Antibody Fv variants against holo-[acyl-carrier-protein] synthase

The target is holo-[acyl-carrier-protein] synthase from Veillonellaceae.

Target sequence: MRCGIDIVQISRIEDMSMNHEKSLSRFFTEREIMYCRQRVRGQYASLAGIFAAKEAFFKALGTGFRKGKWTEVEIDHTDMGAPFFVFYGYYNQTAMALSGYMPALSISHDGDYAVAQVVWEIS

Starting Fv: VH: QITLKESGPTLVKPTQTLTLTCTFSGFSLSTYGISVSWIRQPPGKALEWLASILSDDEKYNNPSLKSRLTVTKDTSKNQVVLTMTNMDPVDTATYYCARGDNHEFYEGALEVWGQGTLVTVSS VL: DIQMTQSPSSLSTSVGDRVTITCRASQGIEDRVAWYQQKPGKAPKLLIYAAFFLQSGVASRFSGSGSGTDFTFTISSLQPEDVATYFCQQLYDDSWTFGQGTKLEIK

Here is the predicted structure of the unmutated complex.
């Protein structure tokens, strides 16, 4: 079992989105951005939660972000709204090499902070 | 307070092997997402990254110098050691060690530097 | 290796002036750029990471922008203590190349 947790300040993500909009596409997929923007009042909290999820994944991976791209770690949602990972490229290969199981993910936010937790059974 | 300090010989003859030690305090290289890097700067010239070692003992060497460089760590002493073989007068430079950070948006940026040590290669 | 070309190589200007330094990458590197300040006889100091975030304790007159291949570092109002050489660094691939530097002086 591995785990990772990360806390992200929502106002930092809001500042990036408003003042450095082109940088959003480096950290977030188009689908993630569209998902968050549909939540007008909660869009920055949702973006911060997604960013925290990627960081929590890198902590559970144990190496941090090194190679590849941030967009190779995507958070999608079930019809019921539960978040889950979709991997591409380098991080798909790295995740598959470490485990045959997908990491479990939970995201929450309150005030100016979002938190994500990853729990990952390693096979 | 984070500090790093380079130590080793200040004069090396051509063909000899240089060994430099980076001694640091205020952090541990066992901490997730932290690295120590070596960078050099010939007098009046640009900076050149040499090598990095991470908390999980993964190592990266500048491809142009790869065969000449070895980087190791001793976490119990808070030290990182650079070994560079077959020194030549063109290798005369100030050698720095620096702490890198892979958390959040840093992605390996060299956050804190040592004061540097000048190494002269001459007969 | 990804080459980082800084412009200008040197610059002399007056206190209070706006200073602009550019860095061009030989290929797309997203926003994986750091900017460093190096005063004479001193080690470099990190100012900006990810092209636009200020390092803790860095004055707000410093800023960065750009993505892809073209990056800009700006001092909004030059102060006497800003006399230094400035370097960009790409952190995109395994070469971690620095620009050749821009020496900034006061007239």
């Amino acid at each position: 079992m591995r785990c990772g947790i990360d806390i992200v300040q929502i106002s930092r993500i809001e500042d990036m989105s408003m003042n450095h909009e082109k940088s959003l596409s480096r950290f977030f997929t188009e689908r993630e951005i569209m998902y968050c923007r549909q939540r007008v009042r909660g869009q920055y909290a949702s973006l911060a939660g997604i960013f925290a999820a990627k960081e929590a994944f890198f902590k559970a991976l144990g190496t941090g972000f090194r190679k590849g791209k941030w967009t190779e770690v995507e958070i999608d949602h079930t019809d019921m709204g539960a978040p889950f990972f979709v991997f591409y490229g380098y991080y798909n290969q790295t995740a598959m090499a470490l485990s045959g199981y997908m990491p479990a993910l939970s995201i929450s936010h309150d005030g100016d902070y979002a938190v994500a937790q990853v729990v990952w059974e390693i096979s | 307070q984070i500090t790093l300090k380079e130590s080793g010989p200040t004069l090396v003859k051509p063909t000899q092997t240089l060994t430099l030690t980076c001694t640091f305090s205020g952090f541990s290289l066992s901490t997730y997402g932290i690295s120590v890097s070596w960078i050099r700067q010939p007098p009046g010239k640009a900076l050149e990254w040499l090598a990095s070692i991470l908390s999980d003992d993964e190592k990266y060497n500048n491809p142009s110098l790869k065969s000449r460089l070895t980087v190791t760590k001793d976490t119990s002493k808070n030290q990182v050691v650079l070994t560079m073989t077959n020194m030549d007068p063109v290798d005369t430079a100030t050698y720095y060690c620096a702490r890198g950070d892979n958390h959040e948006f840093y992605e390996g940026a060299l956050e804190v530097w040592g004061q540097g040590t000048l190494v002269t290669v001459s007969s | 290796d990804i080459q980082m070309t800084q412009s200008p190589s040197s610059l002399s200007t007056s206190v209070g002036d706006r200073v602009t330094i550019t860095c061009r990458a030989s290929q797309g590197i997203e926003d994986r750029v750091a900017w460093y300040q190096q005063k004479p006889g001193k080690a470099p100091k990190l100012l900006i990471y990810a092209a636009f975030f200020l390092q803790s304790g860095v004055a707000s007159r410093f800023s960065g922008s750009g993505s892809g291949t073209d990056f800009t570092f700006t001092i909004s109002s030059l102060q006497p203590e800003d006399v230094a050489t400035y370097f960009c660094q790409q952190l995109y691939d395994d070469s971690w190349t620095f620009g050749q530097g821009t020496k900034l002086e006061i007239k």

All structures and binding outcomes reported here come from computation, and none has been measured.

The first variant combines heavy E104G and light D93S (each chain is numbered sequentially). Heavy E104 forms a salt bridge with target R12 and a backbone hydrogen bond to target E55, but lies near the like-charged target D6; light D93 makes no steady contact. Predicted binding is stronger, and the variant becomes the current lead. Glycine keeps the backbone bond, while light S93 stays unengaged. Relief of repulsion may outweigh the lost salt bridge, although neither mutation is tested alone.

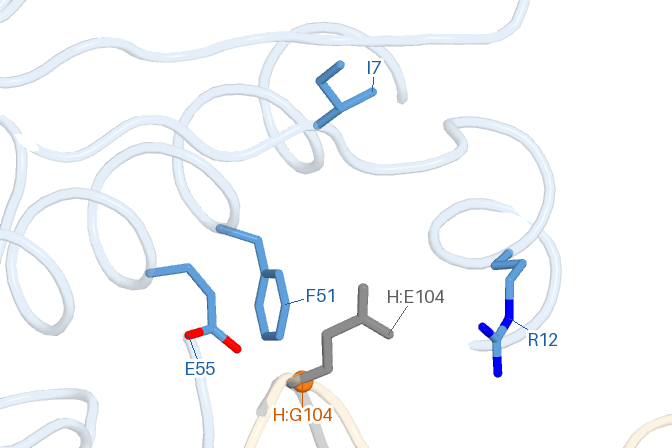
Heavy E104G, with the old side chain gray, the new residue orange, and target I7, R12, F51 and E55 blue. The close-ups each come from a single predicted structure, whose polar contacts are dashed; some don't hold up in repeat predictions, and the text doesn't count them.

Heavy E107V replaces a CDR-H3 glutamate that pairs with target R26 and hydrogen-bonds to target W70. The mutation is predicted to destabilize the complex greatly and is dropped. No reliable pose emerges, probably because valine can supply neither polar interaction.

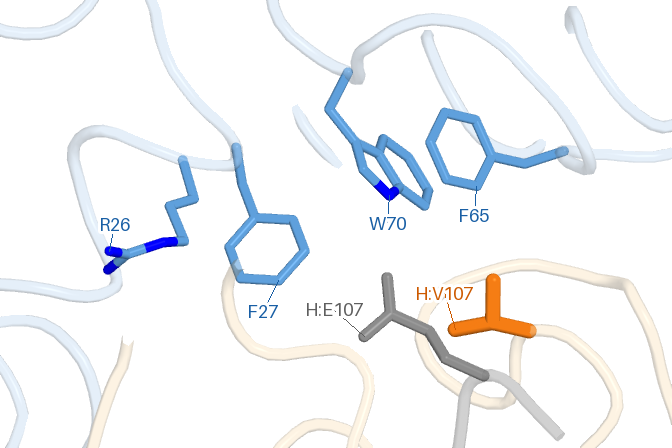
Heavy E107V beside target R26, F27, F65 and W70.

In CDR-H1, heavy Y32T removes a tyrosine that lies against target F58, K59 and G62 through G64, hydrogen-bonding to the backbone of target F58 and T63. The modelled interface improves, and the mutation is carried forward. Threonine touches only target G62, while heavy H103 gains contact with target K59. That rearrangement may help, but the contacts do not clearly explain the gain.

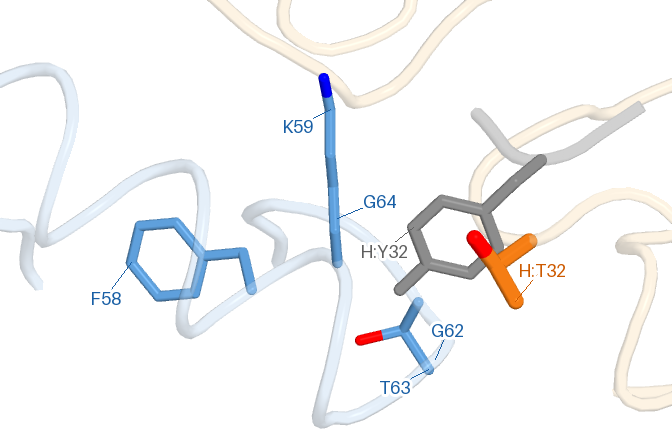
Heavy Y32T with target F58, K59, G62, T63 and G64.

The next variant pairs heavy N102G with light E30D. Heavy N102 only grazes target T63, F65 and R66, and light E30 rests against target R26. The pair is computed to be highly unfavorable, leaving the current lead in place. The Fv cannot be positioned with confidence. Glycine may loosen CDR-H3, or the shorter aspartate may fit poorly; the two effects cannot be separated.

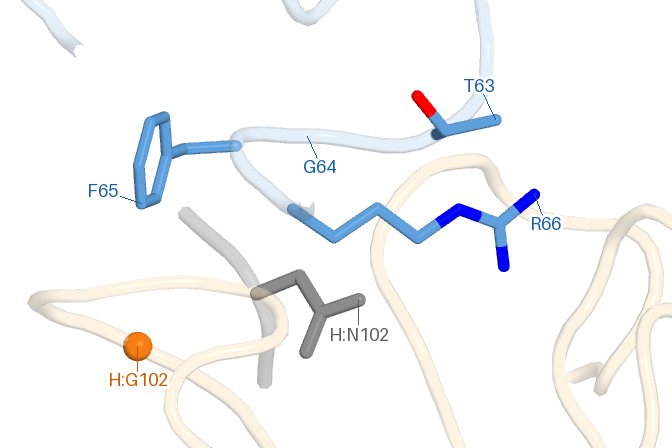
Heavy N102G, overlaid on the earlier design's pose, near target T63, G64, F65 and R66.

Heavy T32Y is then combined with light D31Y. The threonine touches target G62, while the CDR-L1 aspartate hydrogen-bonds to target S23 and forms a salt bridge with target R26. Predicted binding is much weaker, and the variant is set aside. Its pose is uncertain, but an earlier lead accommodates heavy Y32, which points to the loss of light D31 as the likely cause.

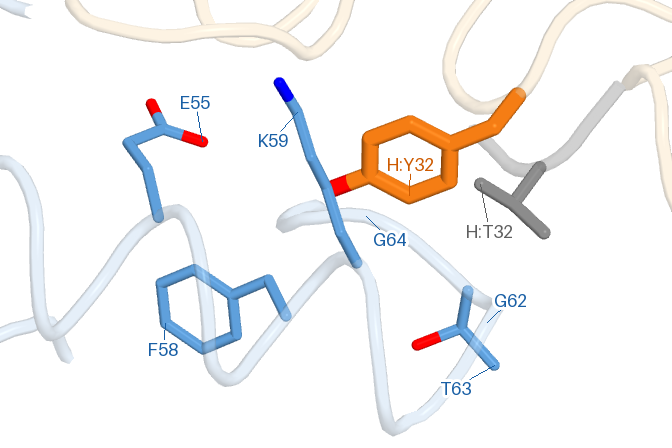
Heavy T32Y among target E55, F58, K59 and G62 through G64.

Another variant joins heavy T32I, at the same contact with target G62, to light R32Y, which replaces an arginine lying against target R26 despite their like charges. The modelled interface deteriorates sharply, and neither mutation is kept. No dependable binding geometry results. Either new side chain may fit poorly, so removing an apparent repulsion does not guarantee a gain.

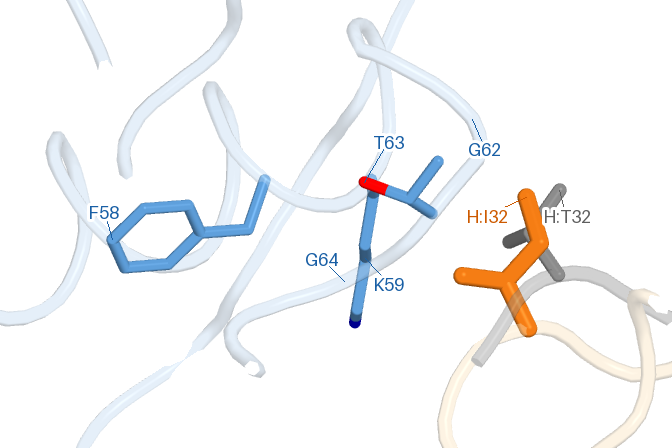
Heavy T32I near target F58, K59 and G62 through G64.

Heavy T32Y is next paired with heavy E58Y. The threonine contacts target G62, and the CDR-H2 glutamate rests on target R66 while forming a salt bridge with target K67. This combination is predicted to stabilize the complex and becomes the current lead. Heavy Y32 meets target K59 and G64, and heavy Y58 lies against target R66; heavy L54 loses its contact with target R66, as does heavy H103 with target K59. Because the variant differs from the first only by heavy E58Y, that mutation probably supplies the gain, perhaps through the attraction between an aromatic ring and arginine.

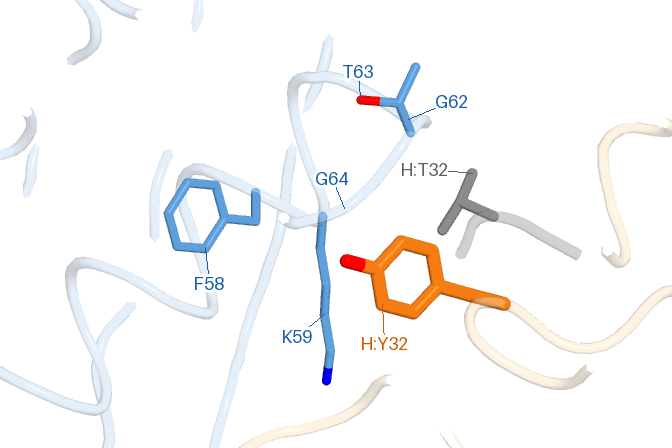
Heavy T32Y alongside target F58, K59 and G62 through G64.

Heavy S55W alters a CDR-H2 serine with no persistent target contact. The mutation is computed to be favorable and is retained. Tryptophan hydrogen-bonds to the backbone of target G62 and covers target T63 and G64. This glycine-rich loop leaves its backbone accessible, which plausibly suits a broad ring carrying a hydrogen-bond donor.

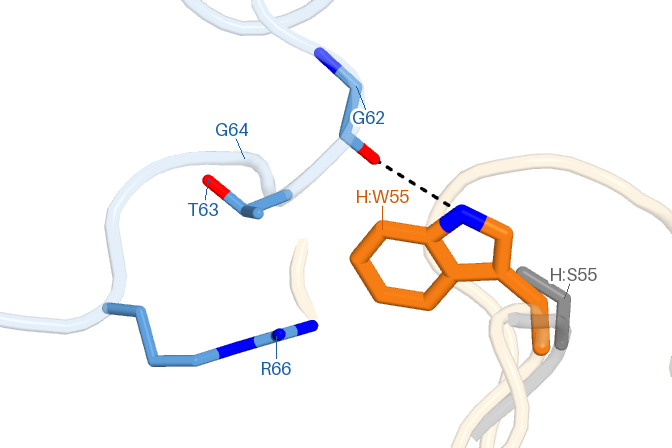
Heavy S55W with target G62, T63, G64 and R66.

Heavy Y32L replaces the tyrosine that now contacts target F58, K59 and G64. Predicted binding is weaker, so tyrosine stays. Leucine reaches only target K59. Reduced coverage may be responsible, yet the earlier gain with threonine, among different CDR-H2 residues, suggests that size alone does not govern this position.

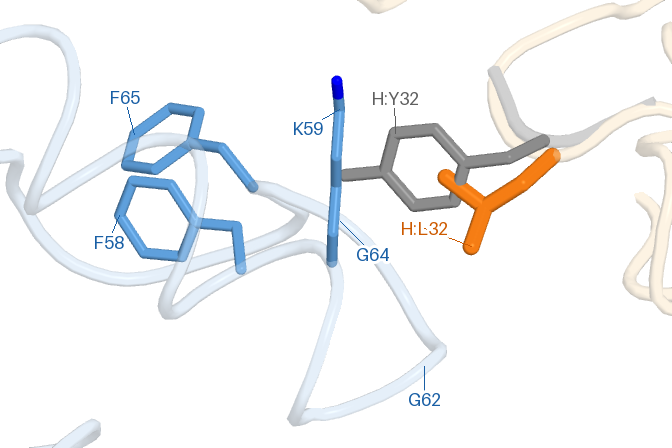
Heavy Y32L beside target F58, K59, G62, G64 and F65.

In the framework, light Y49A removes a side chain that hydrogen-bonds to target R12. The modelled interface deteriorates, and the current lead stands. Alanine makes no lasting contact, and heavy F105 loses touch with target I13. The tyrosine may therefore help position CDR-H3 as well as engaging the target directly.

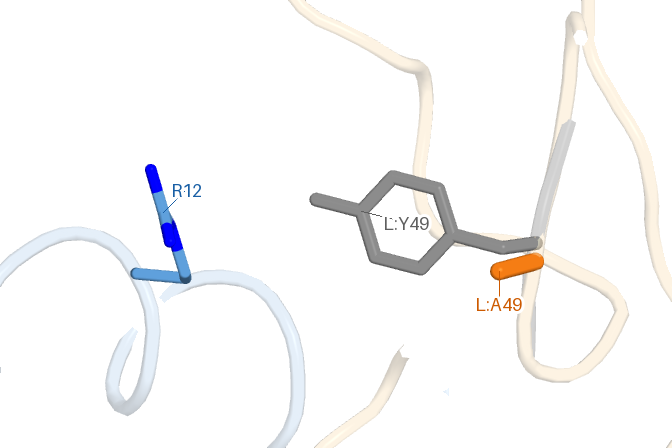
Light Y49A and target R12.

Heavy Y32W and heavy F105L are introduced together. The tyrosine touches target F58, K59 and G64, while the phenylalanine sits among target I13, M16, F27 and F51. The variant is predicted to destabilize the complex substantially and is not adopted. Tryptophan loses target F58 but hydrogen-bonds to the backbone of target G62, leucine loses target I13, and light F53 gains target M16. Poorer filling of the hydrophobic pocket is a plausible cause, though tryptophan may also contribute.

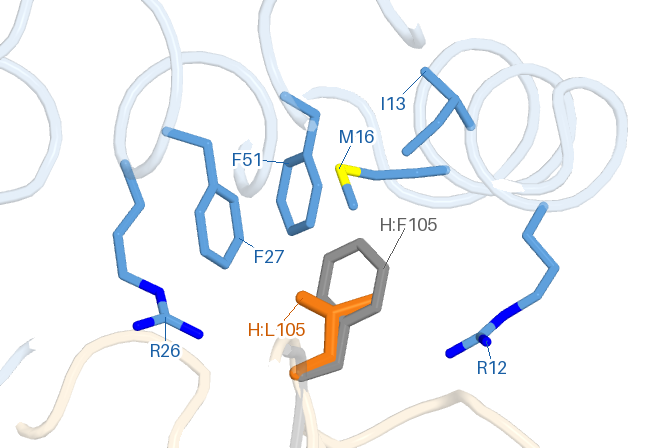
Heavy F105L among target R12, I13, M16, R26, F27 and F51.

Light D31Y is then made alone, replacing the aspartate that bonds to target S23 and R26. It is computed to be strongly unfavorable and is discarded. Tyrosine lies against target K22, S23 and R26 and hydrogen-bonds to the backbone of target K22. Nearby, light R32 gains target F65 and light E30 loses target R26. The added packing apparently cannot replace the aspartate's salt bridge and hydrogen bond.

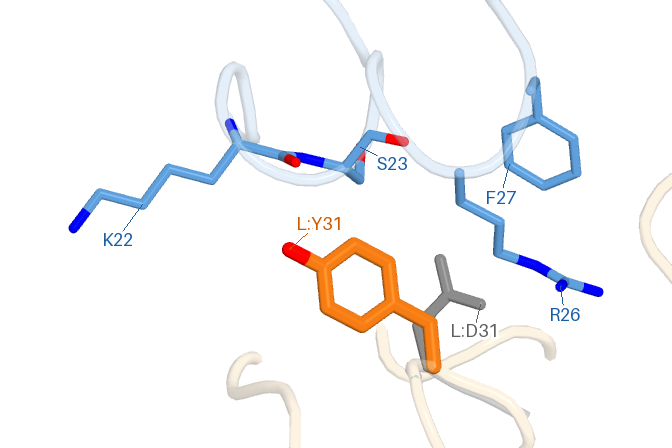
Light D31Y near target K22, S23, R26 and F27.

Heavy Y32E with light D31Q changes both the ring against target F58, K59 and G64 and the aspartate bonded to target S23 and R26. Predicted binding is far weaker, and the current lead is unchanged. Glutamate touches only target K59 and glutamine only target S23, although light E30 now pairs with target R26. That substitute salt bridge seems insufficient, but either mutation could account for the loss.

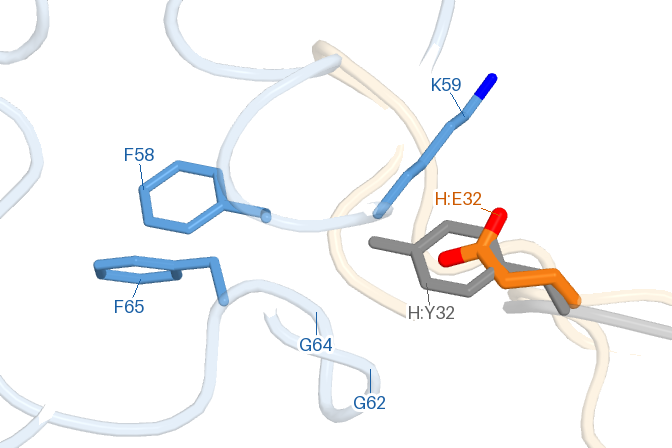
Heavy Y32E with target F58, K59, G62, G64 and F65.

Light R32K and light F52L replace the arginine beside target R26 and the CDR-L2 ring resting on target M16, H20 and S23. The modelled interface deteriorates severely, and the pair is rejected. The variant has no well-defined pose. Since lysine preserves the charge, lost aromatic packing is a reasonable suspect, but the shape of arginine may matter too.

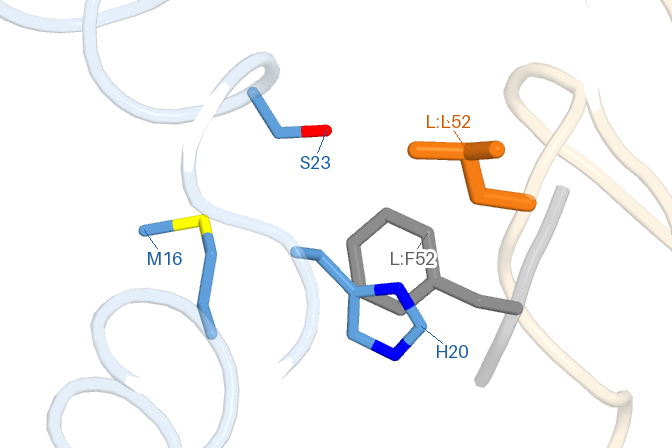
Light F52L beside target M16, H20 and S23.

The best design overall carries heavy S55W, E58Y and E104G with light D93S. Its predicted binding is much stronger than that of the starting Fv, and its interface is modelled with confidence.

Final Fv: VH: QITLKESGPTLVKPTQTLTLTCTFSGFSLSTYGISVSWIRQPPGKALEWLASILWDDYKYNNPSLKSRLTVTKDTSKNQVVLTMTNMDPVDTATYYCARGDNHGFYEGALEVWGQGTLVTVSS VL: DIQMTQSPSSLSTSVGDRVTITCRASQGIEDRVAWYQQKPGKAPKLLIYAAFFLQSGVASRFSGSGSGTDFTFTISSLQPEDVATYFCQQLYSDSWTFGQGTKLEIK

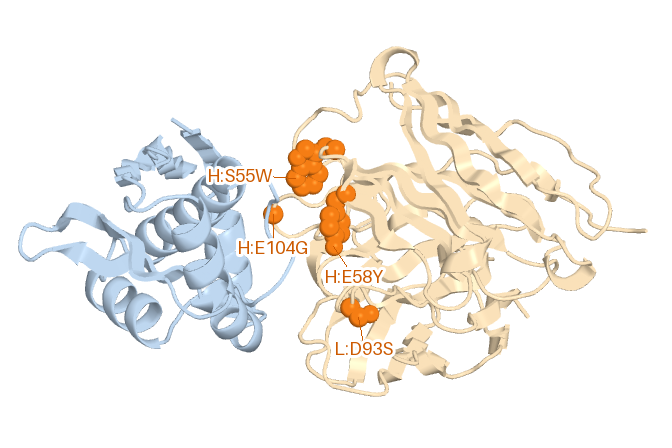
The final complex, with the target pale blue, the Fv pale orange and side chains that differ from the start as orange spheres.

Against this target, the predictions favor acidic side chains at heavy 107 and light 31, which pair with target R26 and hydrogen-bond to target W70 and S23, respectively. They also favor aromatic residues: heavy W55 over target G62 through G64, heavy Y58 against target R66, and light Y49 bonded to target R12. Heavy F105 in the hydrophobic pocket and light F52 on target M16 appear worth keeping, although both are changed only in paired mutations. Heavy D56 pairs with target R66 but is never varied.

Glycine appears to suit heavy 104, near the acidic target D6, while heavy 32 accommodates tyrosine or threonine, with leucine less favorable than tyrosine. The clearest changes to avoid are those that trade the salt bridges to target R26 for neutral side chains, even when the replacement adds packing.